The target was the bacterial large ribosomal subunit protein bL21.

Target sequence: MYAVIKSGGKQYRVSEGDFLKVEKLVGDKGDTVTFDEILMVSKEGAVKIGTPLVEGAKVIGEIMDQDRGPKVFIFKMKRRKGYRKKTGHRQDLTGLKIKEIVV

Starting binder sequence: GEEEEFRELAREFFEAAAEAGIISRRKARRTARNQTVDDLLFLLEEMLEALEEQARRNGEPPEEVRRARRLLRRFERLYEREERRRRRRHQ

Computed backbone of the complex, before any changes:
């Protein structure tokens, strides 16, 4: 059994017990997160598909860490201002353990 | 427009999936109309995986599974074309 959830504008295929990185969520390690935007649930060869969401379905997860994605370096040389720093932007990610798929 | 093409391809895909027995025909039309194109792409890919898994037991995939595969390829090509257009507008 698996579900497709939508979070942070992205879709994820999840099963109970999975660990995955998702777009940053608010919260601290140990916090429980409930996803109610469920696009699809697959169970025993049958698919429940949302129009647009599967009613009554939710996914329960736990935050395992708050991590930073790969760093994108924008190197700025301020020759006129005299600094030689690399500055980067990161996509923040949340490490998530899937605890339960409720249908 | 281009959105109509996406939705028609998705509708035909869901009809093929219903012929293969993994979803109900009633939901096919509503889903194609009500989901976003980005969500449809993800869902079609997951459904084709399910259809292909079901078909592996029989050796050769049935016609409805082969048709679904062709429809998803067409959907993916259209999606890639639209992605390239968006990038050019923003670069």
């Amino acid at each position: 059994m698996y579900a497709v959830i939508k979070s942070g504008g992205k879709q994820y295929r999840v099963s109970e017990g999975d660990f995955l990185k998702v777009e940053k969520l608010v919260g601290d390690k140990g916090d429980t997160v409930t996803f109610d935007e469920i696009l699809m649930v697959s169970k025993e060869g049958a698919v429940k598909i949302g129009t647009p969401l599967v009613e009554g379905a939710k996914v329960i997860g736990e935050i395992m860490d708050q991590d930073r994605g790969p760093k994108v370096f924008i190197f700025k040389m301020k020759r006129r201002k005299g600094y030689r720093k690399k500055t980067g932007h990161r996509q923040d990610l949340t490490g998530l353990k899937i605890k339960e798929i409720v249908v | 427009g281009e959105e109509e093409e996406f939705r028609e391809l998705a509708r035909e895909f869901f009809e093929a999936a219903a012929e293969a027995g993994i979803i109900s025909r009633r939901k096919a039309r509503r889903t194609a109309r009500n989901q976003t194109v980005d969500d449809l792409l993800f869902l079609l890919e997951e459904m084709l995986e399910a259809l292909e898994e079901q078909a592996r037991r029989n050796g050769e995939p049935p016609e409805e599974v082969r048709r679904a595969r062709r429809l998803l390829r067409r959907f993916e090509r259209l999606y890639e074309r639209e992605e390239r257009r968006r990038r050019r507008r923003h670069q």

All structures and outcomes described here were predicted by computation, and none was measured in an experiment.

Trial 1 made the swaps F14K and F42Y in the starting binder, the first parent, and was predicted to be severely damaging. F14 had rested on target I49, and F42 on target V4, Q11 and Y12. The variant could not be placed reliably. A charge beside isoleucine or an added hydroxyl on the ring may have disturbed this packing.

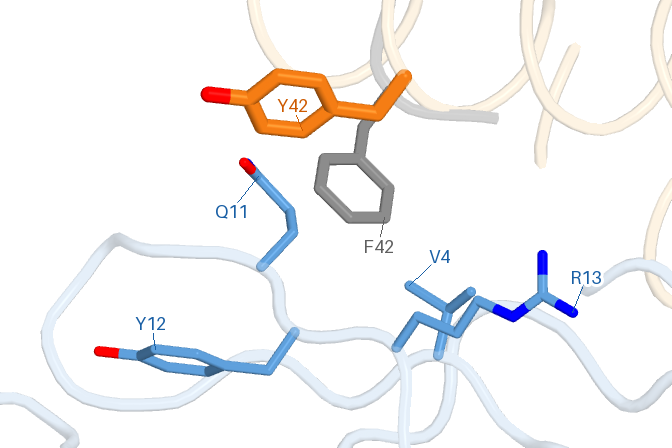
F42Y near target V4, Q11, Y12 and R13, overlaid on the parent's pose, with the old side chain gray, the new one orange and target residues blue. The close-ups each come from a single predicted structure, whose polar contacts are dashed; only those that persist from model to model count as bonds in the text.

Trial 2 combined K27L, D38I and E49K and ranked lower than the parent. L27 kept the contact with target I49 and added target K48, while position 38 still only grazed target Q11. K49, however, put a positive charge near target R13, so repulsion was a plausible cause.

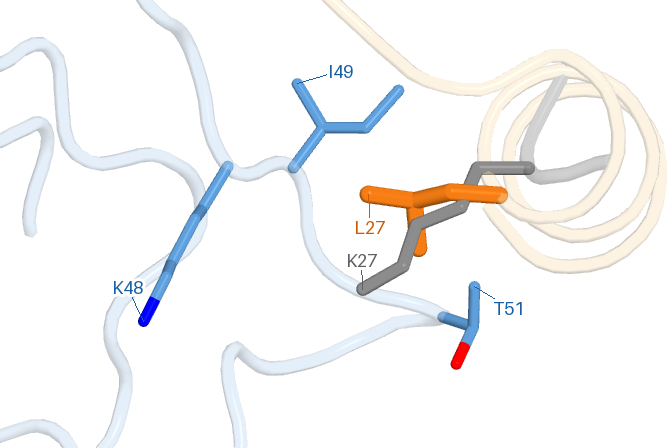
K27L beside target K48, I49 and T51.

In trial 3, R30S and E46K were expected to reduce affinity. S30 still met target T51, and K46 still lay against target R13 and M40, but the salt bridge from E46 to that arginine was gone. The charge reversal probably removed an attraction without offering anything in return.

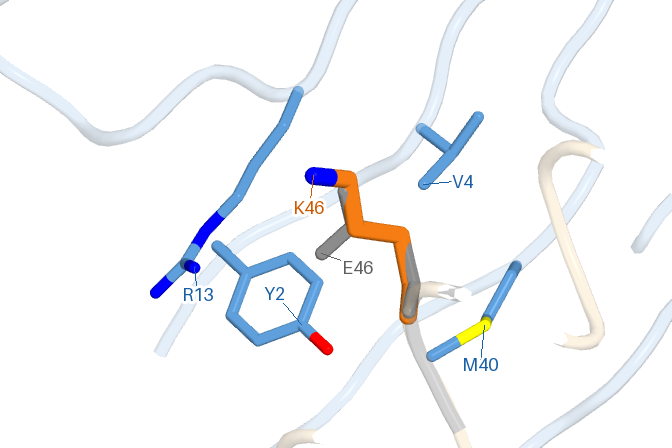
E46K among target Y2, V4, R13 and M40.

With K27E and E46L in trial 4, the modelled interaction became stronger. L46 also gave up the salt bridge but stayed against target R13 and M40, where leucine may suit the methionine and the arginine's hydrocarbon stem. E27 only skimmed target V47, K48, I49 and T51, though it removed a positive charge near that lysine. Binder N34 also gained contact with target P52. Both swaps were carried into the new parent.

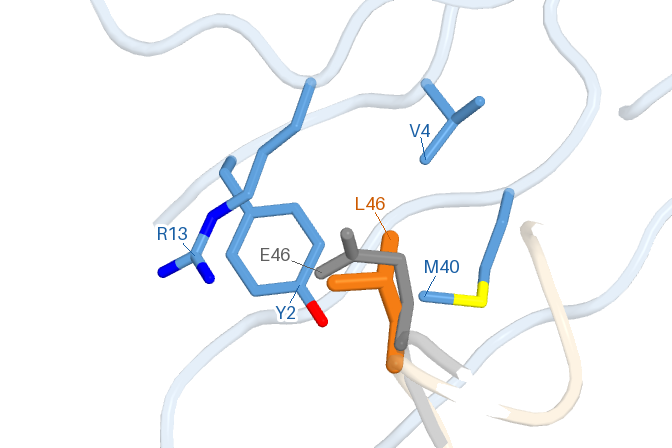
E46L with target Y2, V4, R13 and M40.

Trial 5 introduced I22V, E27M and M47W and ranked far lower. In the parent, I22 had formed a backbone hydrogen bond with target V47, and both I22 and M47 had leaned on that valine. No dependable arrangement emerged for the variant, so crowding by the bulky tryptophan was only one possible explanation.

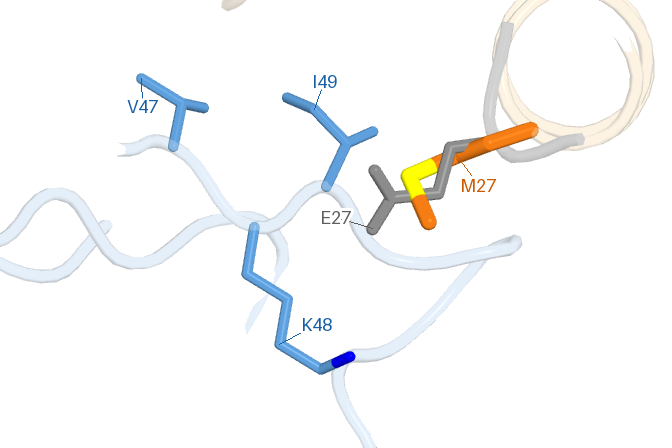
E27M near target V47, K48 and I49, overlaid on the parent's pose.

The swaps of trial 6, Q35L and L46D, were predicted to impair binding greatly. Q35, in a binder loop, had hydrogen-bonded to the backbone of target G50, which a leucine side chain cannot do. Aspartate restored a negative charge at position 46 but offered little nonpolar surface for target M40. Either loss could have mattered, although the variant's placement was too uncertain to tell.

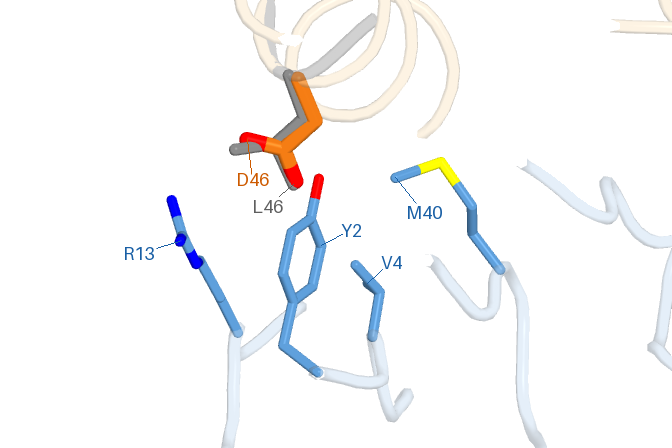
L46D near target Y2, V4, R13 and M40, overlaid on the parent's pose.

Trial 7 paired L43I with A50E, both in the third helix, and was predicted to be advantageous. L43 had contacted target V4, L39 and M40, whereas I43 kept only the methionine, which binder M47 now also reached. Binder R30 loosened from target T51. A50 had made no lasting contact, but the longer E50 lay against target Y2 and hydrogen-bonded to both it and target S42. These bonds may have outweighed the lost packing, though neither swap was tested alone. This design became the parent.

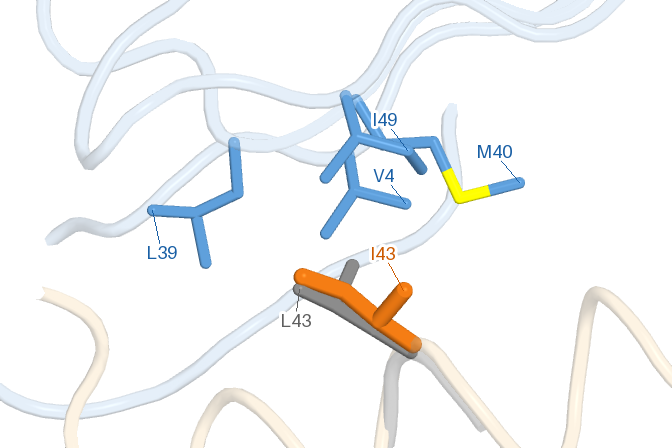
L43I beside target V4, L39, M40 and I49.

In trial 8, E27D and L46F made the modelled interaction much weaker. D27 had no stable partner. F46 spread across target V4, R13 and M40, while binder F42 lost its hold on target V4 and Y12. The new ring may have displaced its neighbor one helical turn away, a cost that packing gained by binder I23 and I43 apparently did not offset.

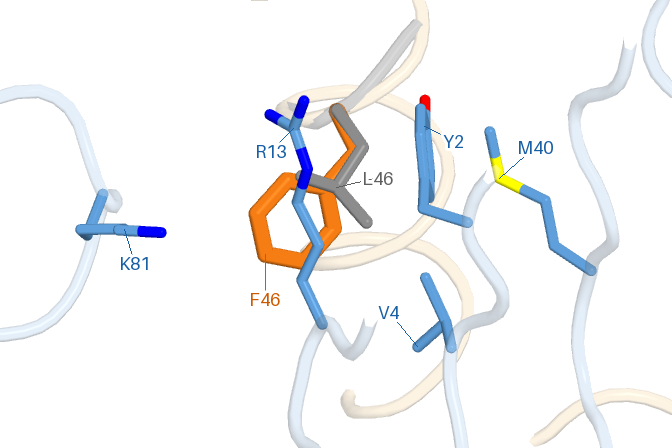
L46F with target Y2, V4, R13, M40 and K81, the parent overlaid on the new pose.

Trial 9, with F42M and L46I, ranked far below the parent. I46 touched target Y2 and M40 as well as R13, but M42 lacked the phenylalanine's contact with target Y12, and binder M47 left target M40. As in trial 8, broader contact at position 46 came with poorer packing at position 42, suggesting that the latter mattered more.

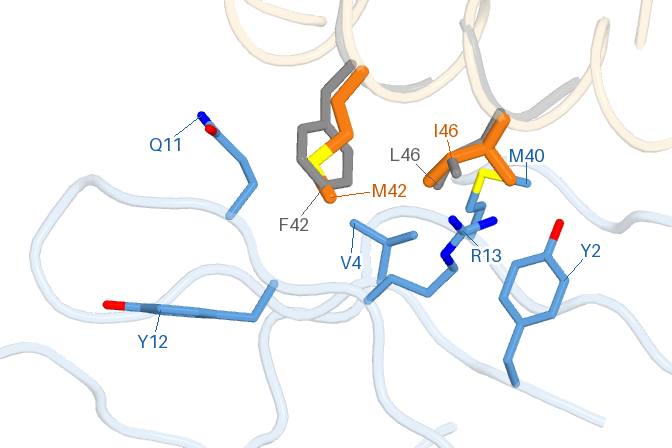
F42M and L46I among target Y2, V4, Q11, Y12, R13 and M40.

Trial 10 brought together F14Y, F42G and E50L and was expected to reduce affinity sharply. F14 had only brushed target I49 in the parent. Glycine, however, removed the ring that had covered target V4, Q11 and Y12, and leucine could not replace the hydrogen bonds to target Y2 and S42. These losses probably explained why no convincing complex was obtained.

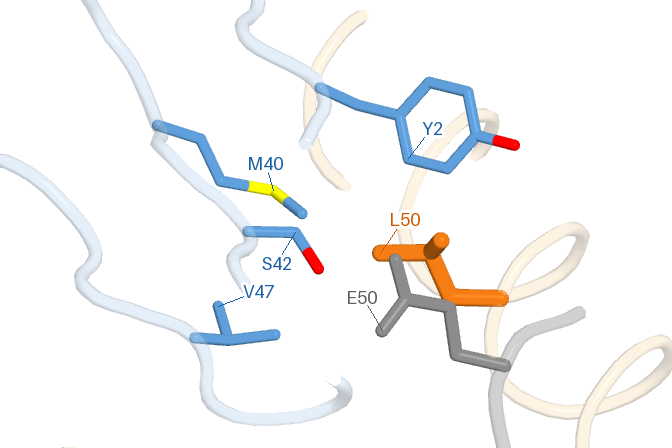
E50L beside target Y2, M40, S42 and V47.

R30W and L46F, in trial 11, were predicted to be highly damaging. R30 had made only glancing contact with target T51, and L46 had rested on target R13. The variant's position was unresolved. A second poor result with F46 fitted the idea of crowding, though W30 could also have contributed.

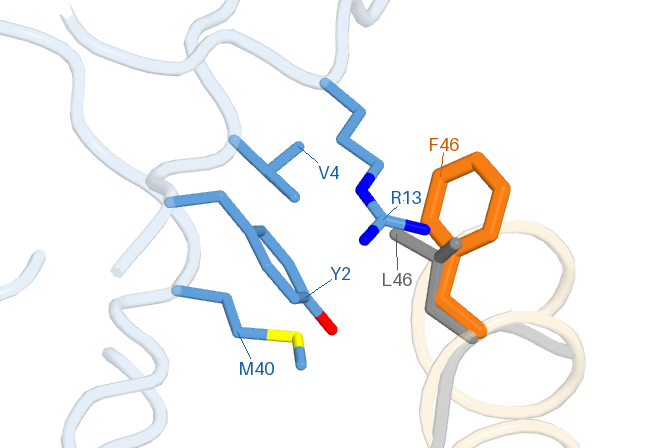
L46F near target Y2, V4, R13 and M40, overlaid on the parent's pose.

Trial 12 tested Q35S, M47W and E50R, and the modelled interaction weakened greatly. With no trustworthy structure, several causes remained possible. Serine may have been too short to reach the backbone of target G50, and tryptophan too large for the methionine's place against target M40 and I49. Arginine also could not accept hydrogen bonds from target Y2 and S42 as glutamate could.

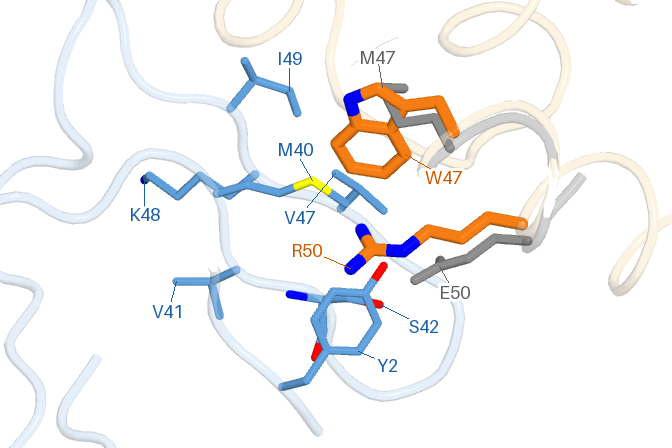
E50R and M47W near target Y2, M40, S42, V47 and I49, overlaid on the parent's pose.

In trial 13, I23V and F42W were predicted to impair binding severely. Valine shortened a side chain that had touched target V47, while tryptophan enlarged the ring facing target V4, Q11 and Y12. The new contacts could not be established, but the result hinted that aromatic character alone was not enough at position 42.

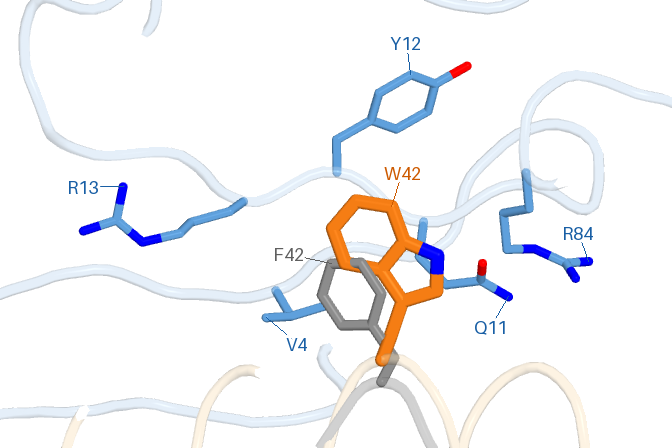
F42W among target V4, Q11, Y12, R13 and R84.

Trial 14 made the swaps Q35N and D38P, which were predicted to be tolerated, ranking about level with the parent. N35 preserved the amide group and its hydrogen bond to the backbone of target G50, and added one to the backbone of target P52. P38, like the aspartate before it, scarcely met target Q11, and its place near the start of a helix may have accommodated proline. The parent was kept.

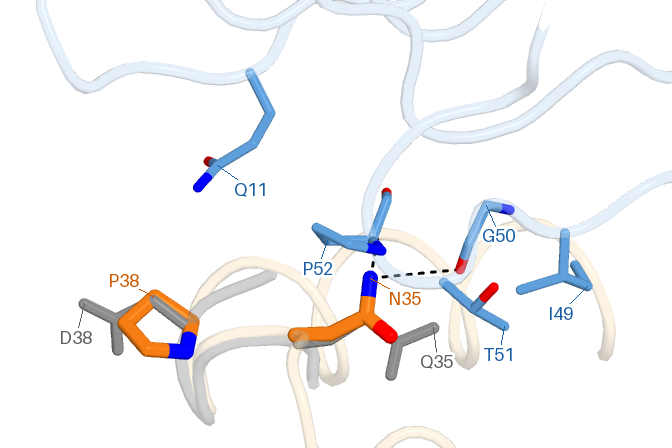
Q35N and D38P with target Q11, I49, G50, T51 and P52.

The trial 15 variant, carrying I23F, E27S and E50V, ranked lower. Position 23 shifted from target V47 to I49, and S27 made no persistent contact. V50 settled against target V47, giving up the hydrogen bonds to target Y2 and S42. Nonpolar contact seemed a poor substitute for those bonds, although the other swaps may have shared the cost.

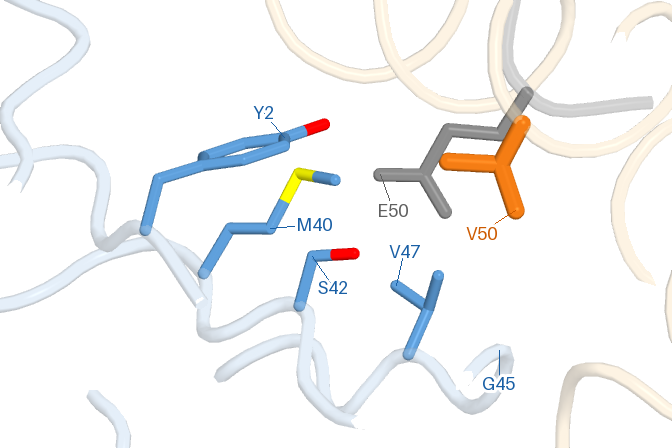
E50V beside target Y2, M40, S42, G45 and V47.

Trial 16 combined I22L, E27D and R30L and was expected to enhance affinity. L22 retained the backbone hydrogen bond to target V47 and also nestled against that residue. D27 formed a salt bridge with target K48, and L30 sat against target T51, which arginine had only grazed. D27 had found no such partner in trial 8, so its contribution probably depended on the accompanying swaps. All three were kept.

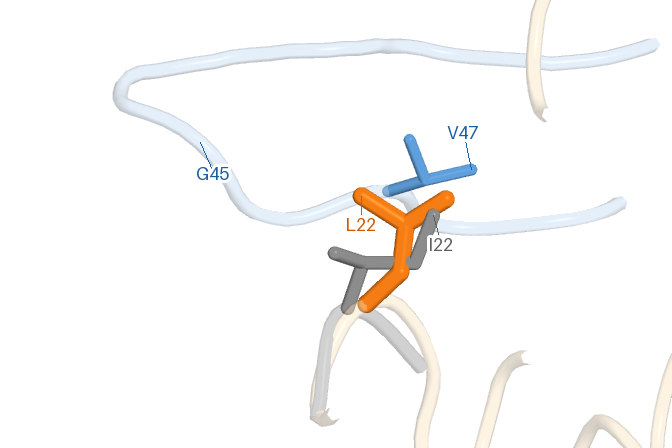
I22L near target G45 and V47, the parent overlaid on the new pose.

The trial 16 design was the best overall. It carried I22L, K27D, R30L, L43I, E46L and A50E relative to the start, ranked far higher than that design, and had a confidently predicted interface.

Final binder sequence: GEEEEFRELAREFFEAAAEAGLISRRDARLTARNQTVDDLLFILELMLEELEEQARRNGEPPEEVRRARRLLRRFERLYEREERRRRRRHQ

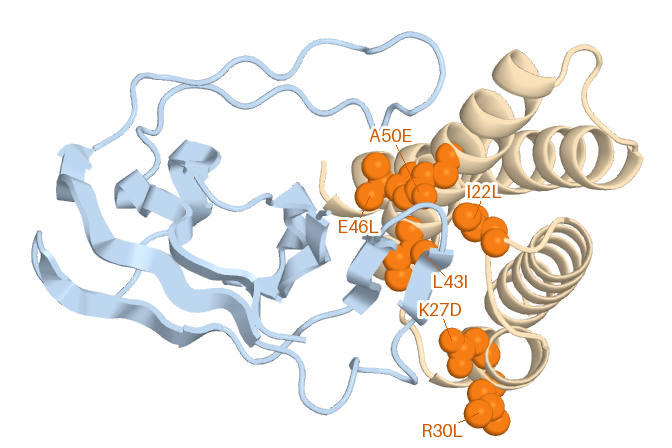
The final complex, with the target pale blue, the binder pale orange and side chains that differ from the start shown as orange spheres.

Against this target, the predictions favored nonpolar packing on the strands, bordered by polar contacts. At the center, they preferred binder F42 against target V4, Q11, Y12 and R13, supported by medium-sized nonpolar side chains at binder positions 43, 46 and 47. Around it, they favored E50 for hydrogen bonds to target Y2 and S42, and an amide, Q35 or N35, for the backbone of target G50. Binder D39, never varied, paired with target K6. Along the target stretch from V47 to T51, the preferred combination was aliphatic residues at binder positions 22, 23 and 30, with an acidic residue at 27 facing target K48.

The predictions disfavored designs that replaced F42 or E50, put phenylalanine at 46 or tryptophan at 47, or brought lysine near target R13. Because every trial changed several residues, these preferences applied most securely to the combinations tested.